User: The target is a DUF1801-containing protein from a mine drainage metagenome.

Target sequence: MAPRKSDGAPPKAAPDLEQVAEAMRETIRAVGPELRVEQKWGTPWYIGQDLVVAVGAFGHHVGVEFWRGTSLRDPSHLLEGTGKNLRHVKLRTVADATNPEMRALVREAIRLDLVEEKRVR

Starting nanobody: QVQLVESGGGSVQAGGSLRLSCAASGTTLSNRAAGWFRQAPGKEREGVAALRWGYGNTYYADSVKGRFTVSLDNAKNTVYLQMNSLKPEDTALYYCAAGEGGYSFAAFFEDAKYWGQGTQVTVSA

Computed backbone of the complex, before any changes:
């Protein structure tokens, strides 16, 4: 019998996705307290004049989707995706949800919502 | 080149069932969101159902919940729409589509990149 090798500590538990999602919702509320929440395609979206940002759990990540994602300044290259408009950020930890770069993305998304025309659907 | 080909449309009486198929080539549906839109005469195209493979998430429009089921056969690279308890208001041209999965299905329903040609479903009273 070969004993299992250990580094002396148990593996850390995976991040609690609900904790990460709630931290991200708190970040959004702090930056944009005027935003409303409505269900779109089964997910709550934060809405100003148009859709702004959504938070959803998916697989092993919390995802943050930005309605005007292609128009956001993203110097740290957090945004992923290939669509015409939407981009997303994958979050794995509470620290990801509260970092200054995420706050800056949300602030920019709100600014774009205020100055851009509502998209025709 | 990505190609989506729908099949399985047809005419059926109210209360009947049909299964639509959408075979994909040039991309693998198992790493995307895939699903269905429909457009009735004189109406705007609307999203019907979508799924993201490997994550277990599905979305259904309120008008079809409980009656329609979207599924994926990964081995055949094919997405299906099982339509039960069909009503005359389900009459439409049904389109298969595929796009990035995203985290809210918004990328699929607003930014879907690949589209089929459509298959007609007609439900008579």
């Amino acid at each position: 019998m070969a004993p299992r090798k250990s580094d002396g500590a148990p593996p850390k538990a995976a991040p609690d996705l609900e904790q990460v999602a709630e931290a991200m919702r708190e970040t959004i509320r702090a930056v944009g307290p005027e935003l409303r929440v409505e269900q779109k395609w089964g997910t709550p979206w934060y809405i100003g004049q148009d859709l702004v940002v959504a938070v959803g759990a998916f697989g092993h990540h919390v995802g943050v989707e930005f309605w005007r994602g292609t128009s956001l300044r993203d110097p740290s290259h957090l945004l992923e995706g290939t669509g015409k408009n939407l981009r997303h950020v994958k979050l794995r930890t509470v620290a990801d949800a509260t970092n200054p770069e995420m706050r800056a993305l949300v602030r920019e998304a709100i600014r774009l919502d205020l100055v851009e025309e509502k998209r025709v659907r | 080149q990505v190609q989506l080909v729908e099949s399985g449309g047809g005419s059926v009486q109210a209360g009947g069932s049909l299964r639509l198929s959408c075979a994909a080539s040039g991309t693998t549906l198992s790493n995307r969101a895939a699903g269905w839109f429909r457009q009735a005469p004189g109406k705007e195209r609307e999203g019907v159902a979508a799924l993201r493979w490997g994550y277990g998430n599905t979305y259904y429009a309120d008008s079809v919940k409980g009656r329609f089921t979207v599924s994926l056969d990964n081995a055949k690279n094919t997405v299906y729409l099982q339509m039960n308890s069909l009503k005359p208001e389900d009459t439409a041209l049904y389109y298969c589509a595929a796009g990035e999965g995203g985290y809210s299905f918004a990328a699929f329903f607003e930014d879907a990149k690949y589209w089929g040609q459509g298959t007609q479903v007609t439900v008579s009273a």

Advisor: All structures and effects on binding here are computed estimates, untested by experiment.

User: What happens when the nanobody takes Tyr59 to Trp in CDR2, with Tyr103 to Glu and Asp111 to Thr in CDR3?

Advisor: Predicted binding is greatly reduced, so the starting design remains the reference. Originally, Tyr59 rests on target Trp41, Tyr103 lies against target Phe58 and His88, and Asp111 hydrogen-bonds to the target backbone from Lys84 to Leu86. The mutant cannot be placed reliably. Glu103 might be repelled by target Glu65, but its effect is not isolated.

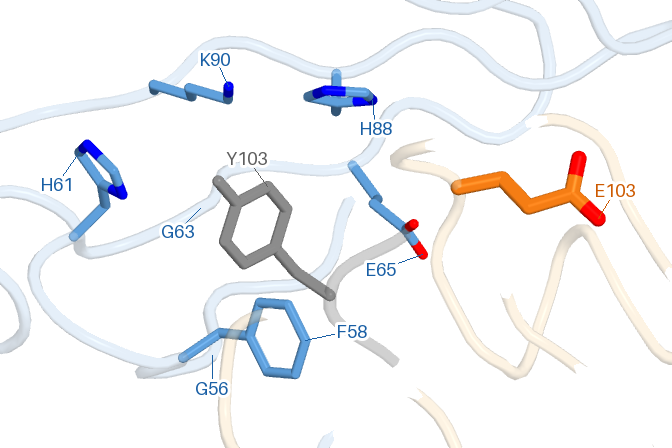
Tyr103 to Glu is overlaid on the earlier pose, with the old side chain gray, the new one orange, and target residues including Phe58, Glu65 and His88 blue. Each close-up shows one of several predicted models, with close polar atoms joined by dashes; the description keeps to bonds found in a majority of the models.

User: What about Gly54 to Arg, Ala106 to Ile and Asp111 to Glu?

Advisor: This design is expected to enhance affinity and becomes the reference. In CDR3, Ile106 keeps alanine's contacts with target Trp41 and Trp45 and also reaches the hydrophobic Trp67 and Leu86. Glu111 preserves the hydrogen bonds to the target's Lys84 to Leu86 backbone, whose amides suit a carboxylate. Arg54 in CDR2 finds no steady partner. The pose shifts, adding a salt bridge from binder Glu44 to target Arg121 and a backbone hydrogen bond from binder Thr58 to target Gly8.

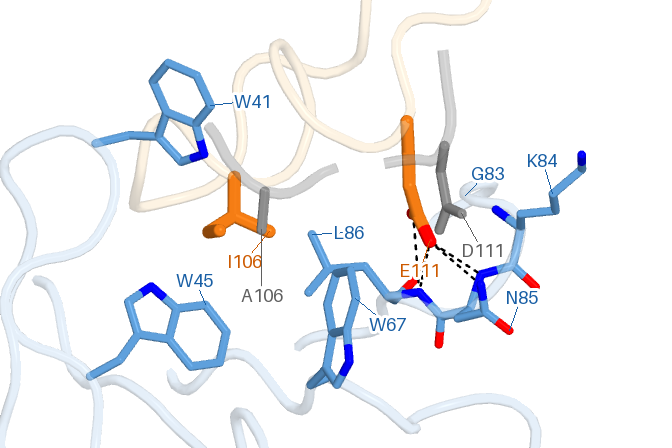
Asp111 to Glu and Ala106 to Ile appear with target Trp41, Trp45, Trp67 and Gly83 through Leu86.

User: How do Gly56 to His, Gly102 to Ala and Ser104 to Asn fare?

Advisor: Predicted binding is reduced. The glycines only graze the target, and their replacements make no lasting contact. In CDR3, Ser104 hydrogen-bonds to target Glu65 through both backbone and side chain. Asn104 keeps only the side-chain bond and trades target Thr43 for Phe58, suggesting that serine fits this spot better.

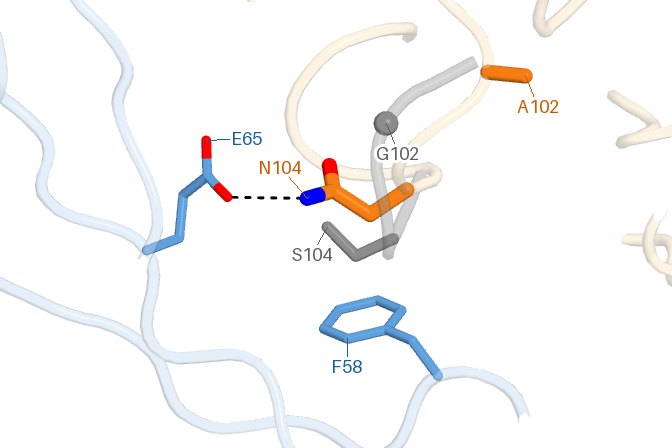
Ser104 to Asn and Gly102 to Ala are shown near target Phe58 and Glu65, with the old binder overlaid on the new pose.

User: And Ser104 to Arg, Phe105 to Met and Phe109 to Tyr, all in CDR3?

Advisor: They are expected to reduce affinity sharply. In the reference, Ser104 sits against target Thr43 and Glu65, Phe105 against target Gly8, and Phe109 against target Trp41. No dependable pose emerges for the mutant. Arginine could in principle pair with Glu65, but it may be too long for serine's place.

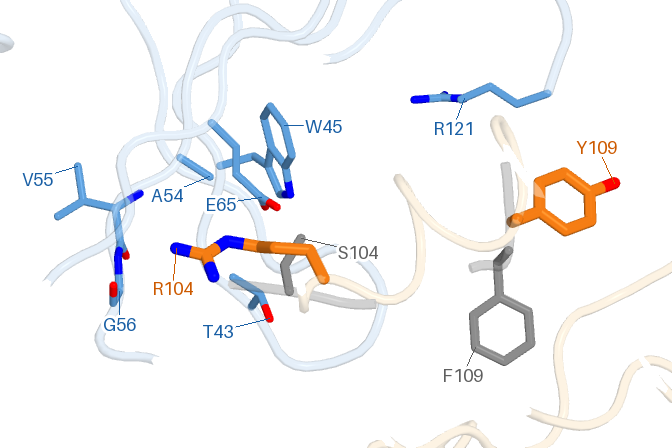
Ser104 to Arg and Phe109 to Tyr appear with target Thr43, Trp45, Glu65 and Arg121.

User: What follows from Gly56 to Met, Thr58 to Leu and Gly102 to Trp?

Advisor: Predicted binding falls steeply. Met56 gains contact with target Pro3, and Trp102 with target Gly81 and His88. However, Leu58 in CDR2 lacks threonine's backbone bond to target Gly8, and binder Tyr103 stops packing against target Glu65. The added bulk may unsettle more useful contacts than it creates.

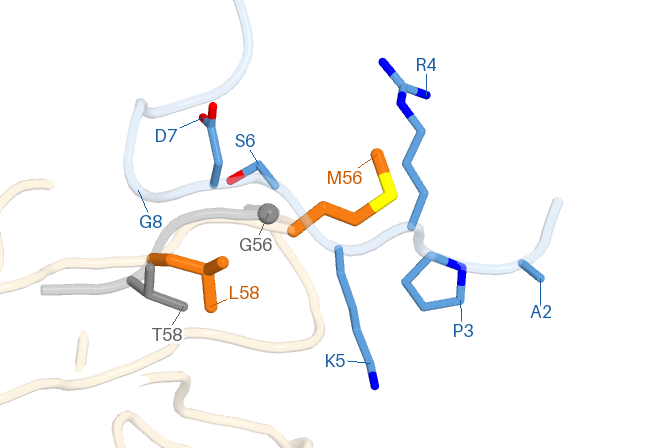
Thr58 to Leu and Gly56 to Met are shown beside target Ala2 through Gly8.

User: What do Tyr59 to Trp, Tyr103 to Trp and Phe105 to Tyr do?

Advisor: A large loss of affinity is expected. The original rings meet target Trp41, Phe58 and Gly8, respectively, while the mutant's placement is uncertain. All three replacements are aromatic but larger, so shape may matter more than aromatic character alone.

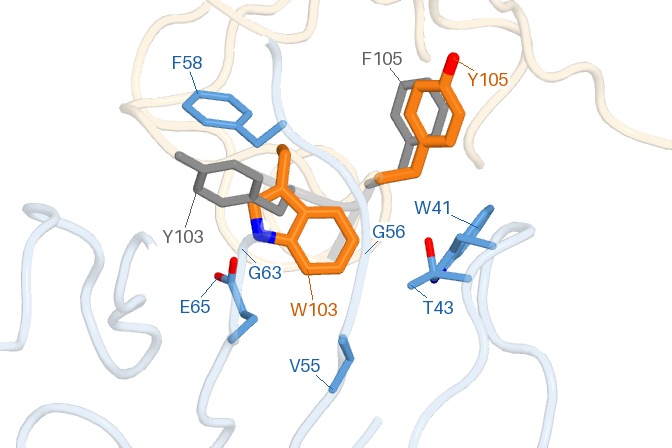
Tyr103 to Trp and Phe105 to Tyr appear with target Trp41, Thr43, Phe58 and Glu65.

User: How about Tyr59 to Arg, Ile106 to Asn and Lys113 to Arg?

Advisor: These mutations are expected to reduce affinity. In a shifted pose, Asn106 hydrogen-bonds to target Trp45 and Glu65 but gives up isoleucine's packing with Trp41, Trp67 and Leu86. Arg59 bonds to the backbone of target Trp41, and Arg113 loses lysine's faint contact with target Thr82. The new polar bonds may not repay the lost hydrophobic packing.

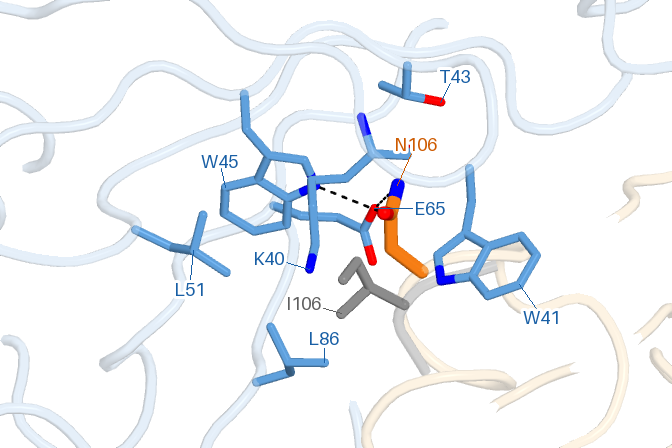
Ile106 to Asn is shown among target Trp41, Trp45, Glu65 and Leu86.

User: What comes of Arg52 to Lys, Tyr55 to Phe and Glu111 to Asp?

Advisor: Predicted binding is much reduced. In CDR2, Lys52 loses arginine's light touch on target Phe58, while Phe55 keeps that partner but loses target Pro11. Asp111 makes the same contacts as glutamate. These small differences do not explain so large a drop.

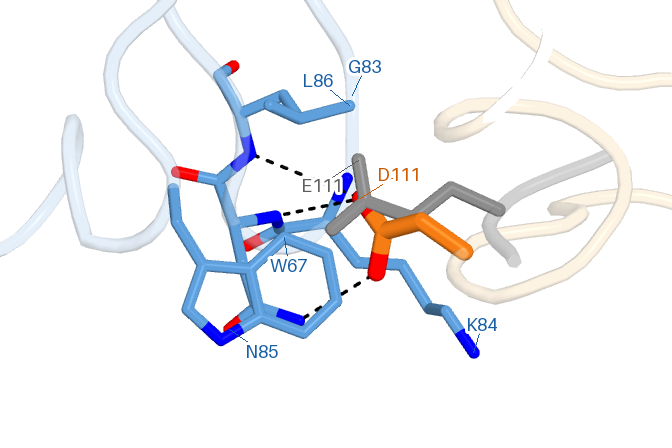
Glu111 to Asp appears with target Trp67 and Gly83 through Leu86.

User: What does Tyr103 to Phe do alone?

Advisor: It is expected to reduce affinity greatly. The ring still meets target Phe58, Gly63 and Glu65, and the backbone bond to Glu65 survives, but contact with target His88 disappears. The pose shifts, breaking the links from binder Glu44, Thr58 and Glu100 to target Arg121, Gly8 and the Thr82 backbone, respectively. Only a hydroxyl is removed, so that group probably helps seat the loop, although it shows no hydrogen bond of its own in the reference.

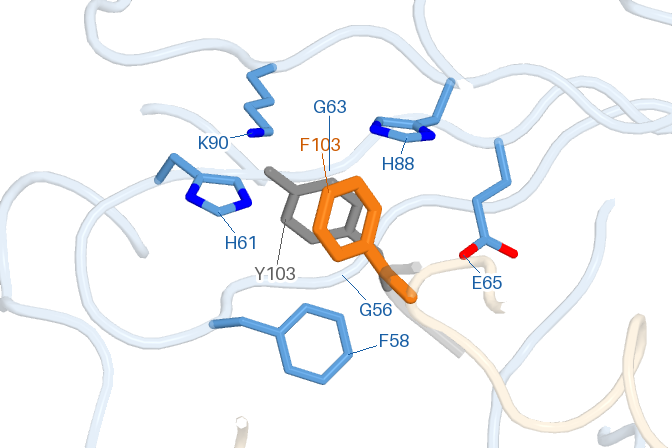
Tyr103 to Phe is shown among target Phe58, His61, Gly63, Glu65 and His88.

User: And Tyr103 to Trp alone?

Advisor: Predicted binding is again far weaker. Tyrosine lies among target Phe58, Gly63, Glu65 and His88, whereas the tryptophan design has no trustworthy pose. Its larger ring system probably fits these strands poorly, which could also account for the earlier design containing Trp103.

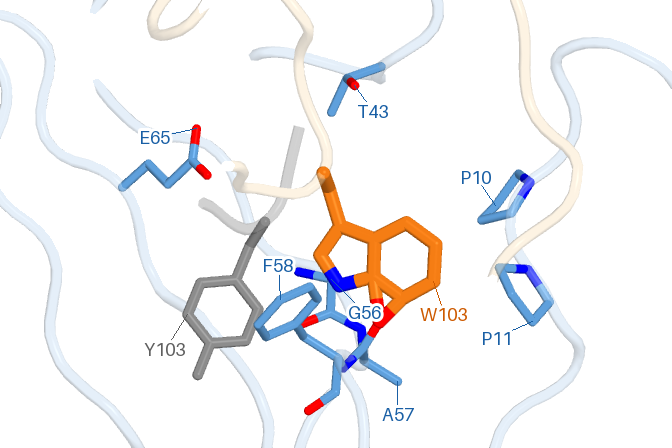
Tyr103 to Trp appears with target Thr43, Ala57, Phe58 and Glu65.

User: What is the effect of Gly102 to Leu, Tyr103 to Asn and Phe109 to Ser?

Advisor: Expected affinity drops heavily. The design removes the rings that meet target Phe58 and Trp41, and adds bulk where glycine brushes target Glu65. Lost aromatic packing is a plausible cause, but the new contacts cannot be assigned with confidence.

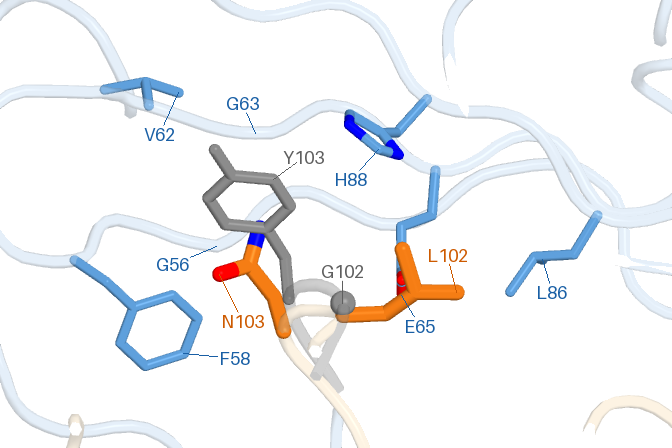
Tyr103 to Asn and Gly102 to Leu are overlaid on the earlier pose near target Phe58, Glu65 and His88.

User: How do Ser104 to Tyr, Phe105 to Tyr and Ala107 to Ile turn out?

Advisor: Predicted binding is strongly reduced. The nanobody adopts a different pose. Tyr104 abandons serine's partners, target Thr43 and Glu65, for Gly83, Leu86 and a hydrogen bond to His88. Tyr105 and Ile107 both land on target Trp41, where their predecessors lie near target Gly8 and Leu86. The enlarged loop may no longer fit its original site.

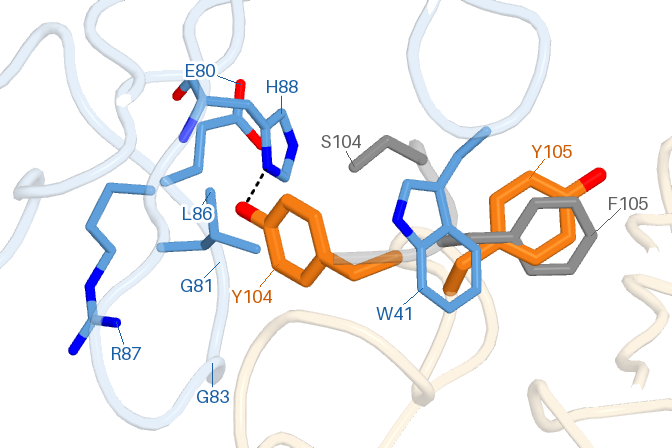
Ser104 to Tyr and Phe105 to Tyr appear with target Trp41, Gly83, Leu86 and His88, with the old binder overlaid on the new pose.

User: What about Tyr55 to Asp, Ile106 to Ala and Glu110 to Ala?

Advisor: Predicted binding is improved, making this the reference. Asp55 keeps contact with target Phe58 but not Pro11. Ala106 still meets target Trp41, Trp45 and Leu86, though no longer Trp67. Ala110 in CDR3 stays against target Trp67 and loses glutamate's hydrogen bond to Trp41. As the pose shifts, binder Arg54 reaches target Phe58 and binder Glu111 forms a salt bridge with target Arg119, while the links to target Arg121 and Gly8 vanish. Smaller side chains may allow better seating, but no single mutation can take the credit.

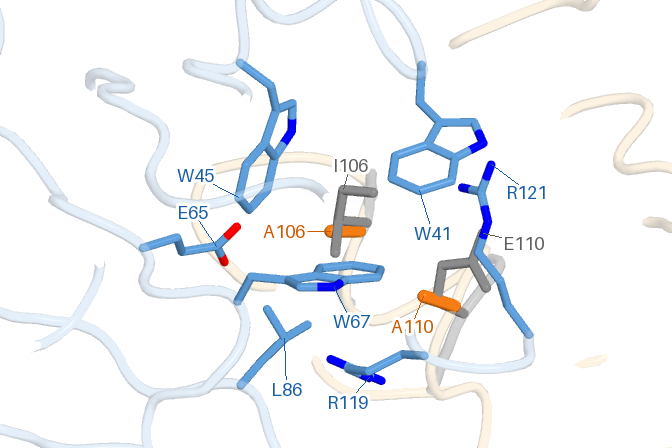
Ile106 to Ala and Glu110 to Ala are shown with target Trp41, Trp45, Trp67, Leu86 and Arg119.

User: What does Gly101 to Asn do alone?

Advisor: It is expected to enhance affinity and is carried into the reference. Glycine at this CDR3 position has no steady partner, whereas asparagine lies against target Phe58. Binder Arg52 also gains a hydrogen bond to the backbone of target Ala57, and binder Tyr103 extends its packing to target Ala57 and Val62. The new side chain seems to tighten the fit around Phe58.

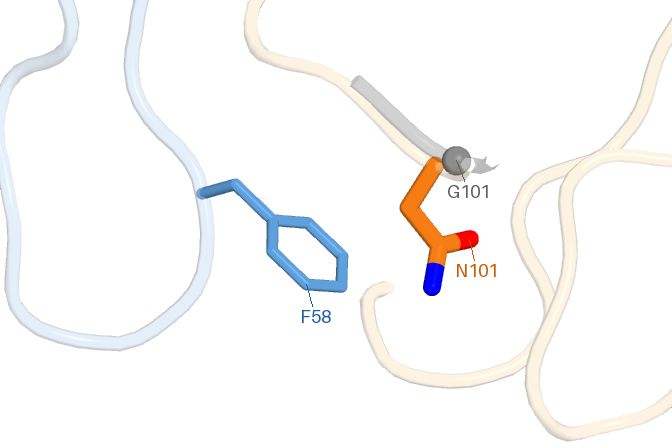
Gly101 to Asn appears beside target Phe58.

User: And Asp55 to Ser, Tyr59 to Phe and Gly102 to Tyr?

Advisor: This combination is expected to reduce affinity. Phe59 meets target Trp41 and Gly42 just as tyrosine does, but Ser55 and Tyr102 have no stable contacts. Target Phe58 loses its packing with binder positions 54, 55 and 101, which may outweigh a new hydrogen bond from binder Tyr103 to target His61.

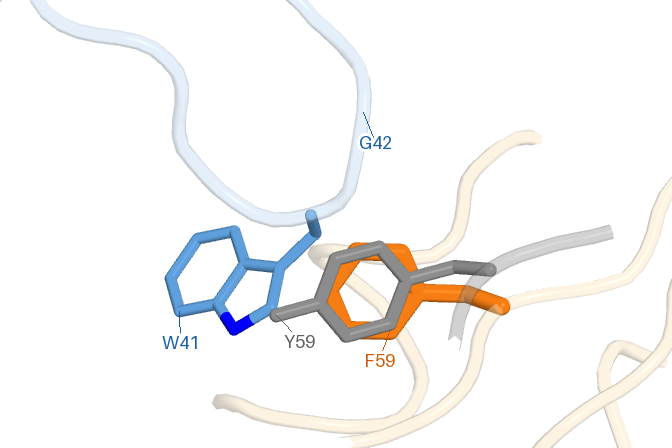
Tyr59 to Phe is shown with target Trp41 and Gly42.

User: What happens with Arg52 to Gln, Tyr59 to Arg and Gly102 to Ser?

Advisor: Predicted binding is reduced by a wide margin. Gln52 loses arginine's hold on target Ala57 and Phe58, Arg59 loses tyrosine's packing on target Trp41 and Gly42, and Ser102 only skims target Phe58. The pose shifts, and binder Asp55 and Asn101 also leave Phe58. Weakened support from CDR2 is a likely contributor.

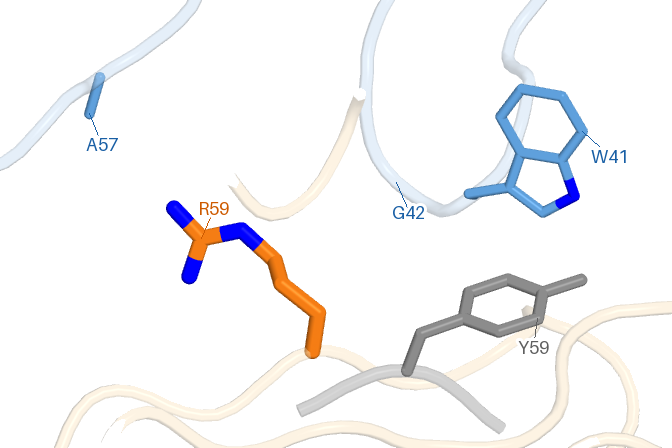
Tyr59 to Arg appears with target Trp41, Gly42 and Ala57.

User: Which design is best overall?

Advisor: It is the reference that gains Asn101, with predicted binding far better than at the start and a confidently modeled interface. It carries Gly54 to Arg, Tyr55 to Asp, Gly101 to Asn, Glu110 to Ala and Asp111 to Glu, with position 106 back to alanine.

Final sequence: QVQLVESGGGSVQAGGSLRLSCAASGTTLSNRAAGWFRQAPGKEREGVAALRWRDGNTYYADSVKGRFTVSLDNAKNTVYLQMNSLKPEDTALYYCAAGENGYSFAAFFAEAKYWGQGTQVTVSA

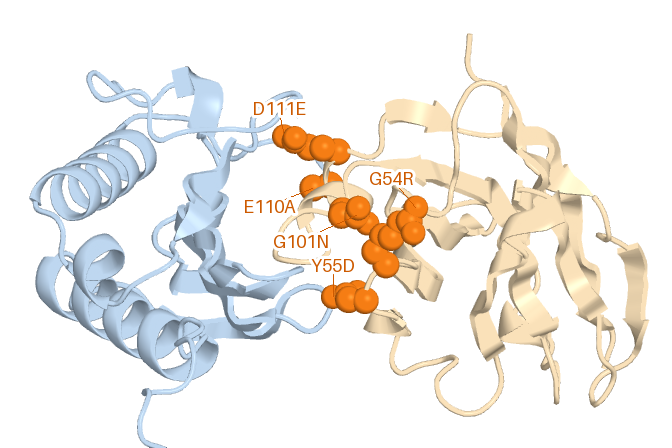
The final complex shows the target in pale blue and the binder in pale orange, with side chains that differ from the start as orange spheres.

User: What does this target want from a binder?

Advisor: The predictions favor an interface led by CDR3. The clearest preferences, each isolated by single mutations, are tyrosine over phenylalanine or tryptophan at binder position 103, between target Phe58 and His88, and asparagine over glycine at 101, against Phe58.

Combined mutations make the rest less certain. The models favor a small Ser104 that hydrogen-bonds to target Glu65, and nonpolar Ala106, Phe109 and Ala110 against the target's tryptophans. Glu111 supplies a carboxylate for the target's Lys84 to Leu86 backbone and Arg119, while the unchanged Glu100 bonds to target Thr82. From CDR2, Arg52, Arg54 and Asp55 gather around target Phe58, and the aromatic Tyr59 covers target Trp41 and Gly42.

The predictions argue against replacing Tyr103 and, more tentatively, against enlarging Gly102 or Ser104 or making position 106 polar. New contacts tend not to improve predicted binding when they cost those around target Phe58 and Glu65.